User: The target is a DUF2203 domain-containing protein from a Chloroflexota bacterium.

Target sequence: MPQFTRAEAEALLPRVRPLLEDLKRRKATYDARPSPPVASEIEALLRELAELRVEVKDLDSGLIDFRTQRSGEEVYLCWRLGEGDRIAWWHTLEGGFAARRPLVEN

Starting minibinder sequence: SSPISQLIKEIISRLFQALIKSRDSPEFKDEIRRIMRLARELIRMIKEEEEDDDDEDEIKSFYRHLFFAIQMLQNLVEDDEELQEELRKVMREV

Backbone model:
Amino acid sequence: MPQFTRAEAEALLPRVRPLLEDLKRRKATYDARPSPPVASEIEALLRELAELRVEVKDLDSGLIDFRTQRSGEEVYLCWRLGEGDRIAWWHTLEGGFAARRPLVEN
Amino acid sequence: SSPISQLIKEIISRLFQALIKSRDSPEFKDEIRRIMRLARELIRMIKEEEEDDDDEDEIKSFYRHLFFAIQMLQNLVEDDEELQEELRKVMREV
């Protein structure tokens, strides 16, 4: 079963964006003043994102990956808060954000 | 700022990372066991501080963080009987 097409991942962004904004905000609160209630809020947000099959890679920036296929190889579609309504990047499972490359489309 | 507070932060950070990892990965069990070892160290440190410190509010805060960490661990290992038994051993040290 394919994980996500680009279109499927983009269709999730309206649901994912507010969760990531909240996650980023709660993480900043936790770092400034750690407490179990704030940590519990972060856990709940991470679980909700995991149920959507969104892989959070950095809580502070709202960096996420979606599993996809590219030429028969499993890779990540890569998106971060502030990058708008389109997913423009991909990278290998090993490469991460620093190695991401632009998606080329007609 | 304290050694206990720093250990709490490490445990919780590792728990957040464990939540985003695939539970099917072989590295998941190793990470859970690492967190359990840190939790045992945290229990030991809280108990030592409790004997030497009369700041009851600070000690209560440490225990609240410990119990939250244990709750996260319980949820993470809910489908793994071996890890559940290992966690029960950690909980008996509290």

Expert: All structures and binding outcomes here are computed predictions, not measurements.

User: The first trial is His65→Tyr, in the binder's third helix, where the histidine rests against the target's Ser35 and Pro36. What happens?

Expert: The substitution is predicted to be tolerated, and the starting design remains the incumbent. Tyrosine keeps those contacts and hydrogen-bonds to the backbone of the target's Pro34 and Ser35. The added bonding brings no clear gain, perhaps because water already satisfies those groups.

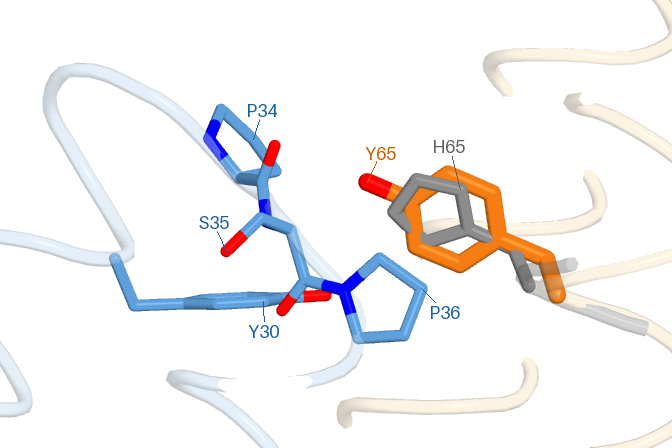
His65→Tyr beside target Pro34, Ser35 and Pro36, with the old side chain gray, the new one orange and target residues blue. Here and below, any dashes link polar atoms that lie close in one sampled model; the discussion ignores those that don't recur across predictions.

User: What about Phe16→Ile? This first-helix ring lies against the target's Ala39, Ile42, Leu46 and Leu59.

Expert: The calculation sees little difference, so the incumbent stays. Isoleucine touches the target's Tyr30 and Ile42, while binder Met72 loses contact with target Glu43. This greasy patch apparently accepts a smaller hydrophobic side chain too.

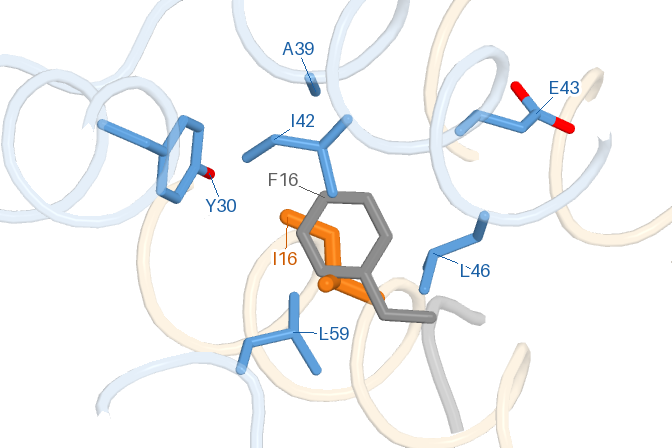
Phe16→Ile among target Tyr30, Ala39, Ile42, Leu46 and Leu59.

User: Further along that helix, Leu19 nestles against the target's Glu43, Leu46 and Arg47. How does Leu19→Glu fare?

Expert: The binder is far less likely to bind, by the model, and leucine stays. No reliable pose emerges, so the new contacts are unknown. Although glutamate could in principle pair with target Arg47, it probably suffers from putting a charge against Leu46 and near the like-charged Glu43.

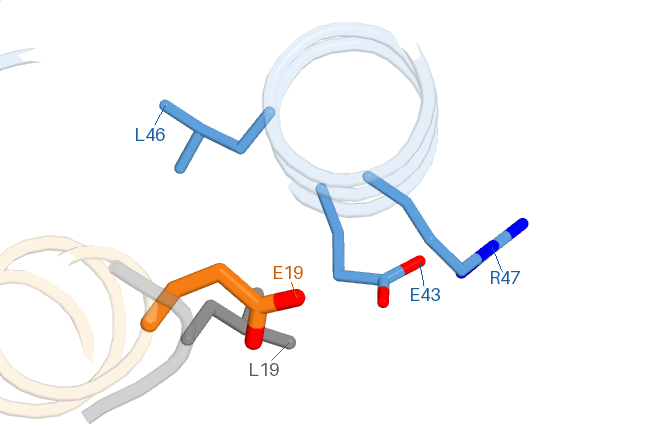
Leu19→Glu with target Glu43, Leu46 and Arg47.

User: Next is Arg64→Asp + Met72→Phe, both in the third helix. The arginine only grazes target Pro36, and the methionine leans on target Glu43.

Expert: The modelled interface improves, and this design becomes the incumbent. Asp64 still just grazes the proline, and Phe72 lies against the same glutamate. A rigid ring may cover the glutamate's carbon chain better, or the charge reversal may help, but the substitutions come together and neither can claim the credit.

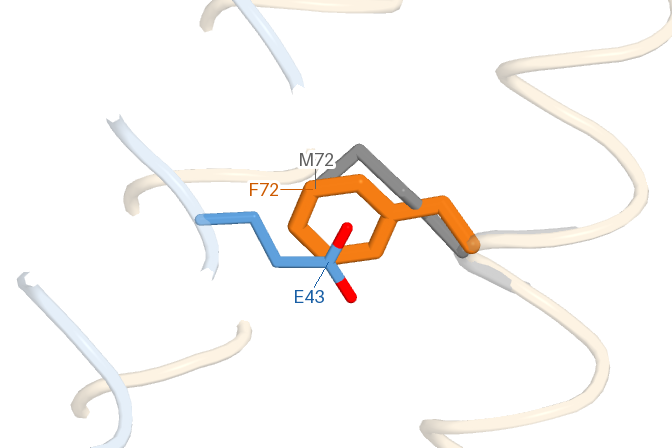
Met72→Phe beside target Glu43.

User: And Leu19→Val, at the leucine that meets target Glu43, Leu46 and Arg47?

Expert: It is disfavored by the calculation and is not kept. Valine reaches only Leu46. Taken with the glutamate result, this suggests that the position needs both a nonpolar side chain and enough length to meet the carbon portions of the target's charged residues.

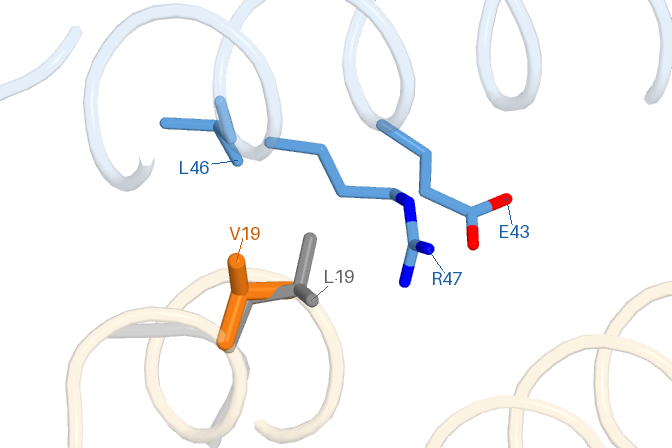
Leu19→Val facing target Glu43, Leu46 and Arg47.

User: Phe68, in the third helix, covers the target's Pro36, Ala39 and Ser40. What does Phe68→Tyr do?

Expert: This is predicted to be advantageous, and the new incumbent carries Asp64, Tyr68 and Phe72. Tyrosine preserves the ring's contacts and adds hydrogen bonds to target Glu43 and to the backbone of Ala39 and Ser40. The only chemical difference is a hydroxyl, so the likely benefit is polar bonding gained without giving up any packing.

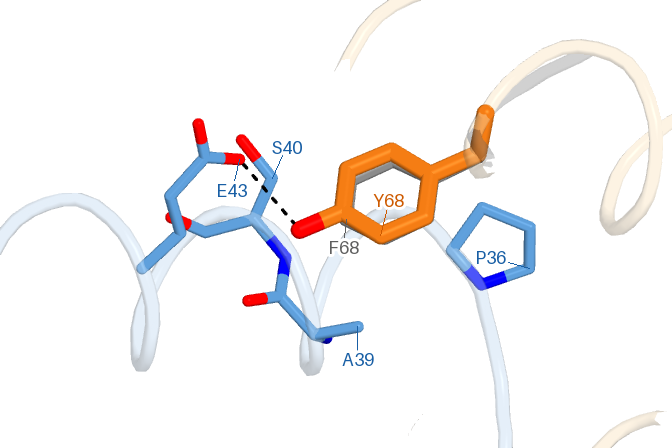
Phe68→Tyr against target Pro36, Ala39, Ser40 and Glu43.

User: How about His65→Trp, where the histidine sits by target Ser35 and Pro36?

Expert: The calculation strongly disfavors it, and histidine is retained. The model cannot place this binder with any certainty. Since tyrosine is tolerated here in the starting design, the broader, fused rings of tryptophan may be too much to fit beside the target's loop.

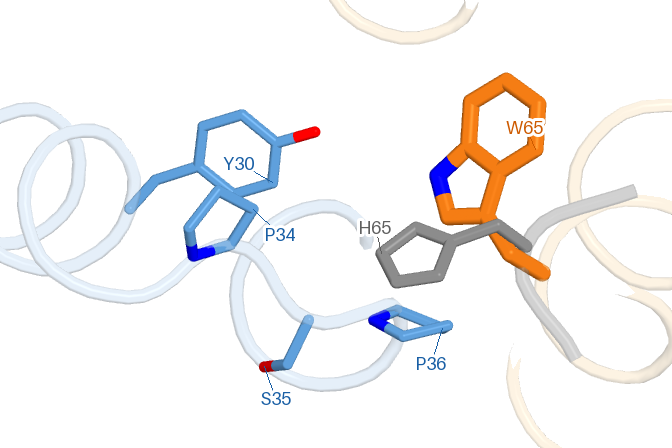
His65→Trp near target Tyr30, Pro34, Ser35 and Pro36, with the variant laid onto the earlier design's pose.

User: Now Tyr68→Val. The tyrosine spans target Pro36, Ala39 and Ser40, with hydrogen bonds to the backbone there and to Glu43.

Expert: The modelled interface deteriorates sharply, so the incumbent stands. Valine touches only Pro36, and the hydrogen bonds vanish. Binder Phe16, Ile20 and Asp64 pick up contacts with target Lys27, Lys57 and Pro36 respectively, while binder Leu19 loses target Arg47. That pattern suggests the binder shifts once the ring no longer supports it.

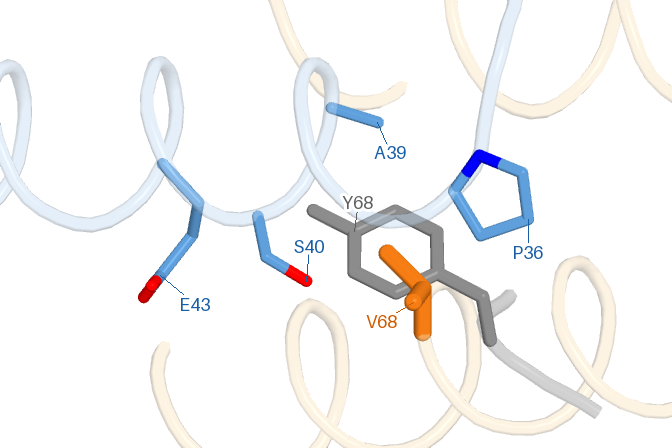
Tyr68→Val with target Pro36, Ala39, Ser40 and Glu43.

User: In the first helix, Ile12 rests on the target's Tyr30. What comes of Ile12→Val?

Expert: The binder is about as likely to bind, by the model, and isoleucine stays. Valine still meets Tyr30, so a slightly shorter hydrophobic group seems sufficient. Elsewhere, binder Lys9 hydrogen-bonds to the backbone of target Asp31, and binder Phe16 and His65 reach target Glu43 and Pro34 respectively, with no net benefit.

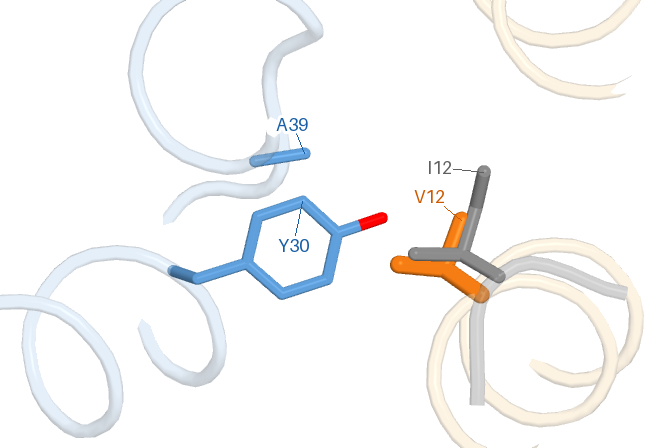
Ile12→Val near target Tyr30 and Ala39.

User: Asn75, in the third helix, only brushes the target's Glu43 and Arg47. What is the prediction for Asn75→Phe?

Expert: It is predicted to be very damaging, and the incumbent holds. The ring settles against Arg47, and binder Lys9 bonds to the backbone of target Asp31. Those gains do not explain the result, though a bulky nonpolar group may suit this charged rim poorly.

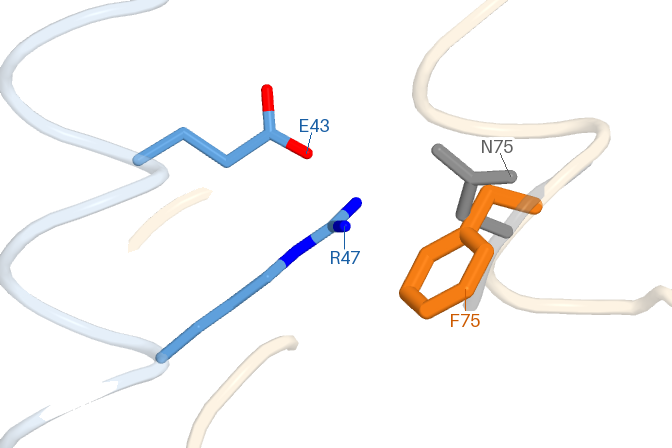
Asn75→Phe beside target Glu43 and Arg47.

User: Then Phe72→Trp, replacing the ring that lies on target Glu43?

Expert: The modelled interface deteriorates greatly, so Phe72 remains. Tryptophan touches the same glutamate, and the contacts offer no explanation. Its extra bulk may simply be hard to accommodate.

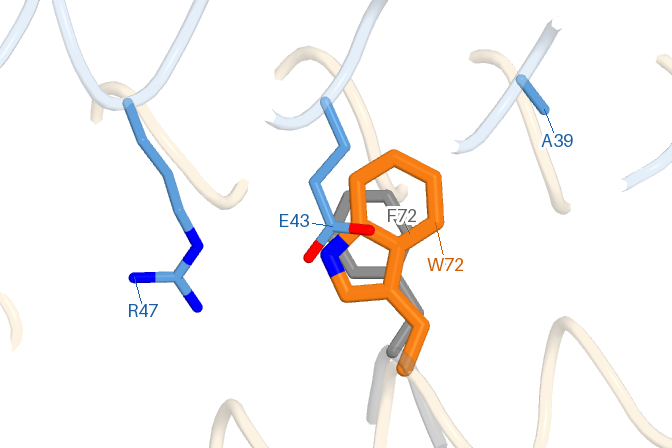
Phe72→Trp with target Ala39, Glu43 and Arg47.

User: What about Ser22→Arg + Tyr68→Val? The serine, in a binder loop, has no lasting contact with the target. The tyrosine covers target Pro36, Ala39 and Ser40 and bonds to Glu43.

Expert: The pair is heavily disfavored by the calculation and is dropped. Arg22 comes up against target Arg67, bringing like charges together, and Val68 again touches only Pro36. Valine alone already causes a large predicted loss, so the arginine's share is unclear, but it provides no rescue.

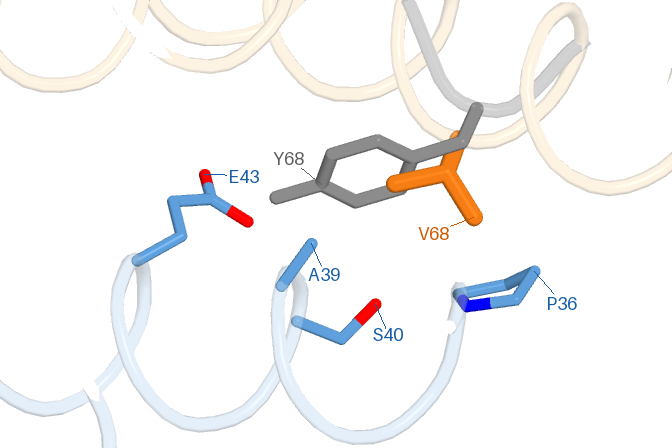
Tyr68→Val opposite target Pro36, Ala39, Ser40 and Glu43.

User: How does Ile12→Ser do, at the isoleucine next to target Tyr30?

Expert: This design is much less likely to bind, by the model, and is set aside. Serine touches Tyr30 and hydrogen-bonds to it, and binder Lys9 again bonds to the backbone of target Asp31. Given that valine is tolerated, the position probably depends on nonpolar surface against the aromatic ring, which a hydrogen bond does not replace.

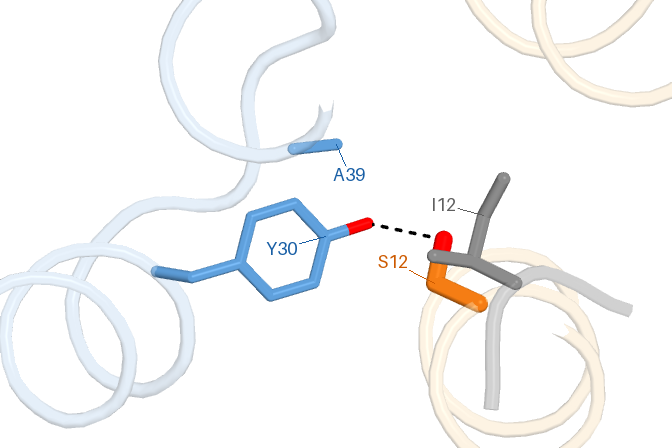
Ile12→Ser near target Tyr30 and Ala39.

User: And Phe72→Ala, where the phenylalanine covers target Glu43?

Expert: The calculation disfavors it, though less than tryptophan, and the incumbent is unchanged. Alanine hardly reaches the glutamate, and binder Tyr68 loses its hydrogen bond to the backbone of target Ser40. Phenylalanine seems well sized for the space and may also steady the neighboring tyrosine.

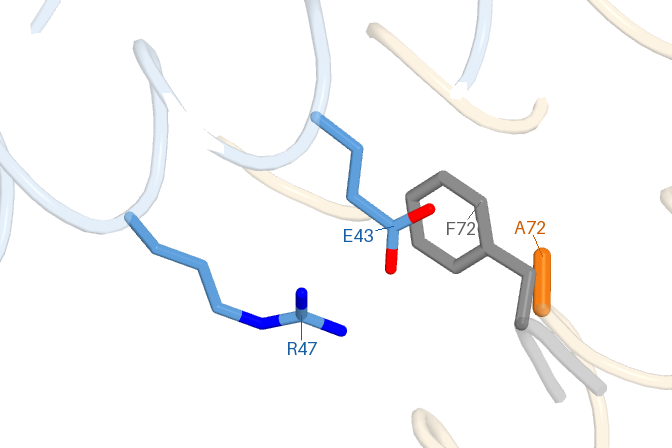
Phe72→Ala facing target Glu43 and Arg47.

User: Next comes Ser22→Arg + Asn75→Phe. The serine makes no consistent target contact, and the asparagine skims target Glu43 and Arg47.

Expert: Together they are predicted to be severely damaging, and neither is kept. There is no trustworthy pose from which to read contacts. Phe75 is very unfavorable by itself, so the loss cannot be pinned on the arginine.

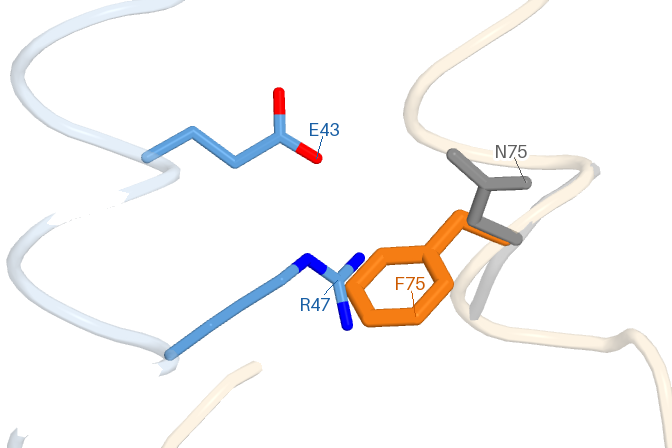
Asn75→Phe by target Glu43 and Arg47, with the variant laid onto the earlier design's pose.

User: Asp64 has only a glancing contact with target Pro36. What happens with Asp64→Ile?

Expert: The modelled interface deteriorates, and aspartate stays. Isoleucine has the same marginal contact, which leaves the loss unexplained. One possibility is that the negative charge helps at this edge, which would also fit the earlier gain when it replaces arginine, although that trial involves a second substitution.

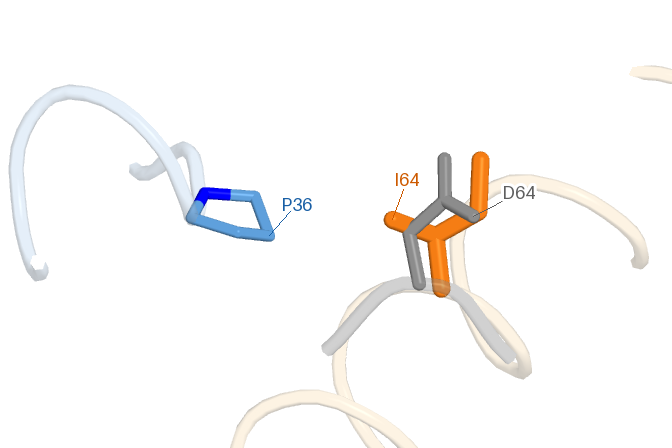
Asp64→Ile near target Pro36.

User: What about Glu41→Lys + His65→Trp? The glutamate, in the binder's second helix, has no persistent target contact, while the histidine meets target Ser35 and Pro36.

Expert: The result is far less likely to bind, by the model, so the incumbent remains. Lys41 makes no steady contact either, and Trp65 touches Pro36 but not Ser35. Tryptophan alone is enough for a large predicted loss, so this says little about lysine.

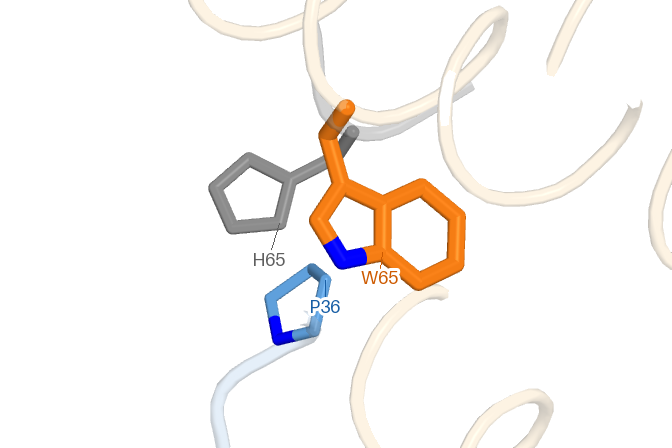
His65→Trp beside target Pro36, with the old binder laid onto the new pose.

User: And Tyr68→Leu, replacing the ring that lies over target Pro36, Ala39 and Ser40 and bonds to Glu43 and the nearby backbone?

Expert: It is disfavored by the calculation, less severely than valine, and tyrosine stays. Leucine keeps only Pro36. Binder Phe16 trades target Leu46 for Lys27 and Tyr30, binder Ile20 reaches target Lys57, and binder Leu19 loses target Arg47. Leucine's greater length may soften the loss, but it supplies neither the flat ring nor the hydroxyl.

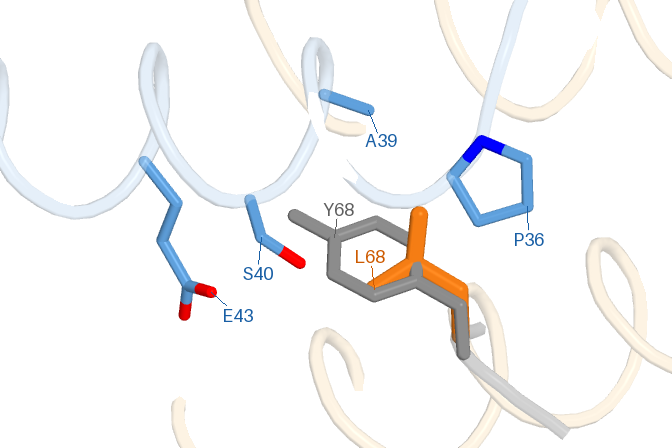
Tyr68→Leu with target Pro36, Ala39, Ser40 and Glu43.

User: Which design is best overall?

Expert: The incumbent, with Arg64→Asp + Phe68→Tyr + Met72→Phe. It is far more likely to bind than the starting design, by the model, and its interface is predicted with confidence.

Final sequence: SSPISQLIKEIISRLFQALIKSRDSPEFKDEIRRIMRLARELIRMIKEEEEDDDDEDEIKSFYDHLFYAIQFLQNLVEDDEELQEELRKVMREV

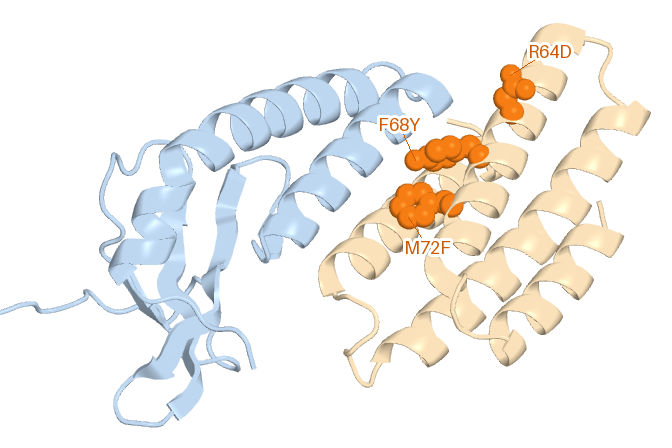
The final complex, with the target pale blue, the binder pale orange and the side chains that differ from the start as orange spheres.

User: What does this target want from a binder?

Expert: The predictions favor two binder helices lying against the target's surface from Tyr30 to Arg47. The first supplies mainly hydrophobic side chains: isoleucine or valine at 12 for target Tyr30, phenylalanine or isoleucine at 16 near target Ile42, and leucine at 19 across target Glu43, Leu46 and Arg47. Binder Lys9 and Ile20 also make contact, with target Pro34 and with Leu46 and Val56 respectively, but their preferences are untested.

On the third helix, the calculation favors tyrosine at 68, whose ring covers target Pro36, Ala39 and Ser40 while it hydrogen-bonds to Glu43 and the backbone. Phenylalanine suits 72, histidine or tyrosine suits 65, and aspartate is preferred to isoleucine at 64.

The predictions argue against serine at 12, glutamate or valine at 19, aliphatic replacements at 68, alanine at 72, tryptophan at 65 or 72, and phenylalanine in place of Asn75. An extra contact or hydrogen bond is no guarantee of a predicted gain, and the clearest single improvement adds polar bonding while preserving the packing already there.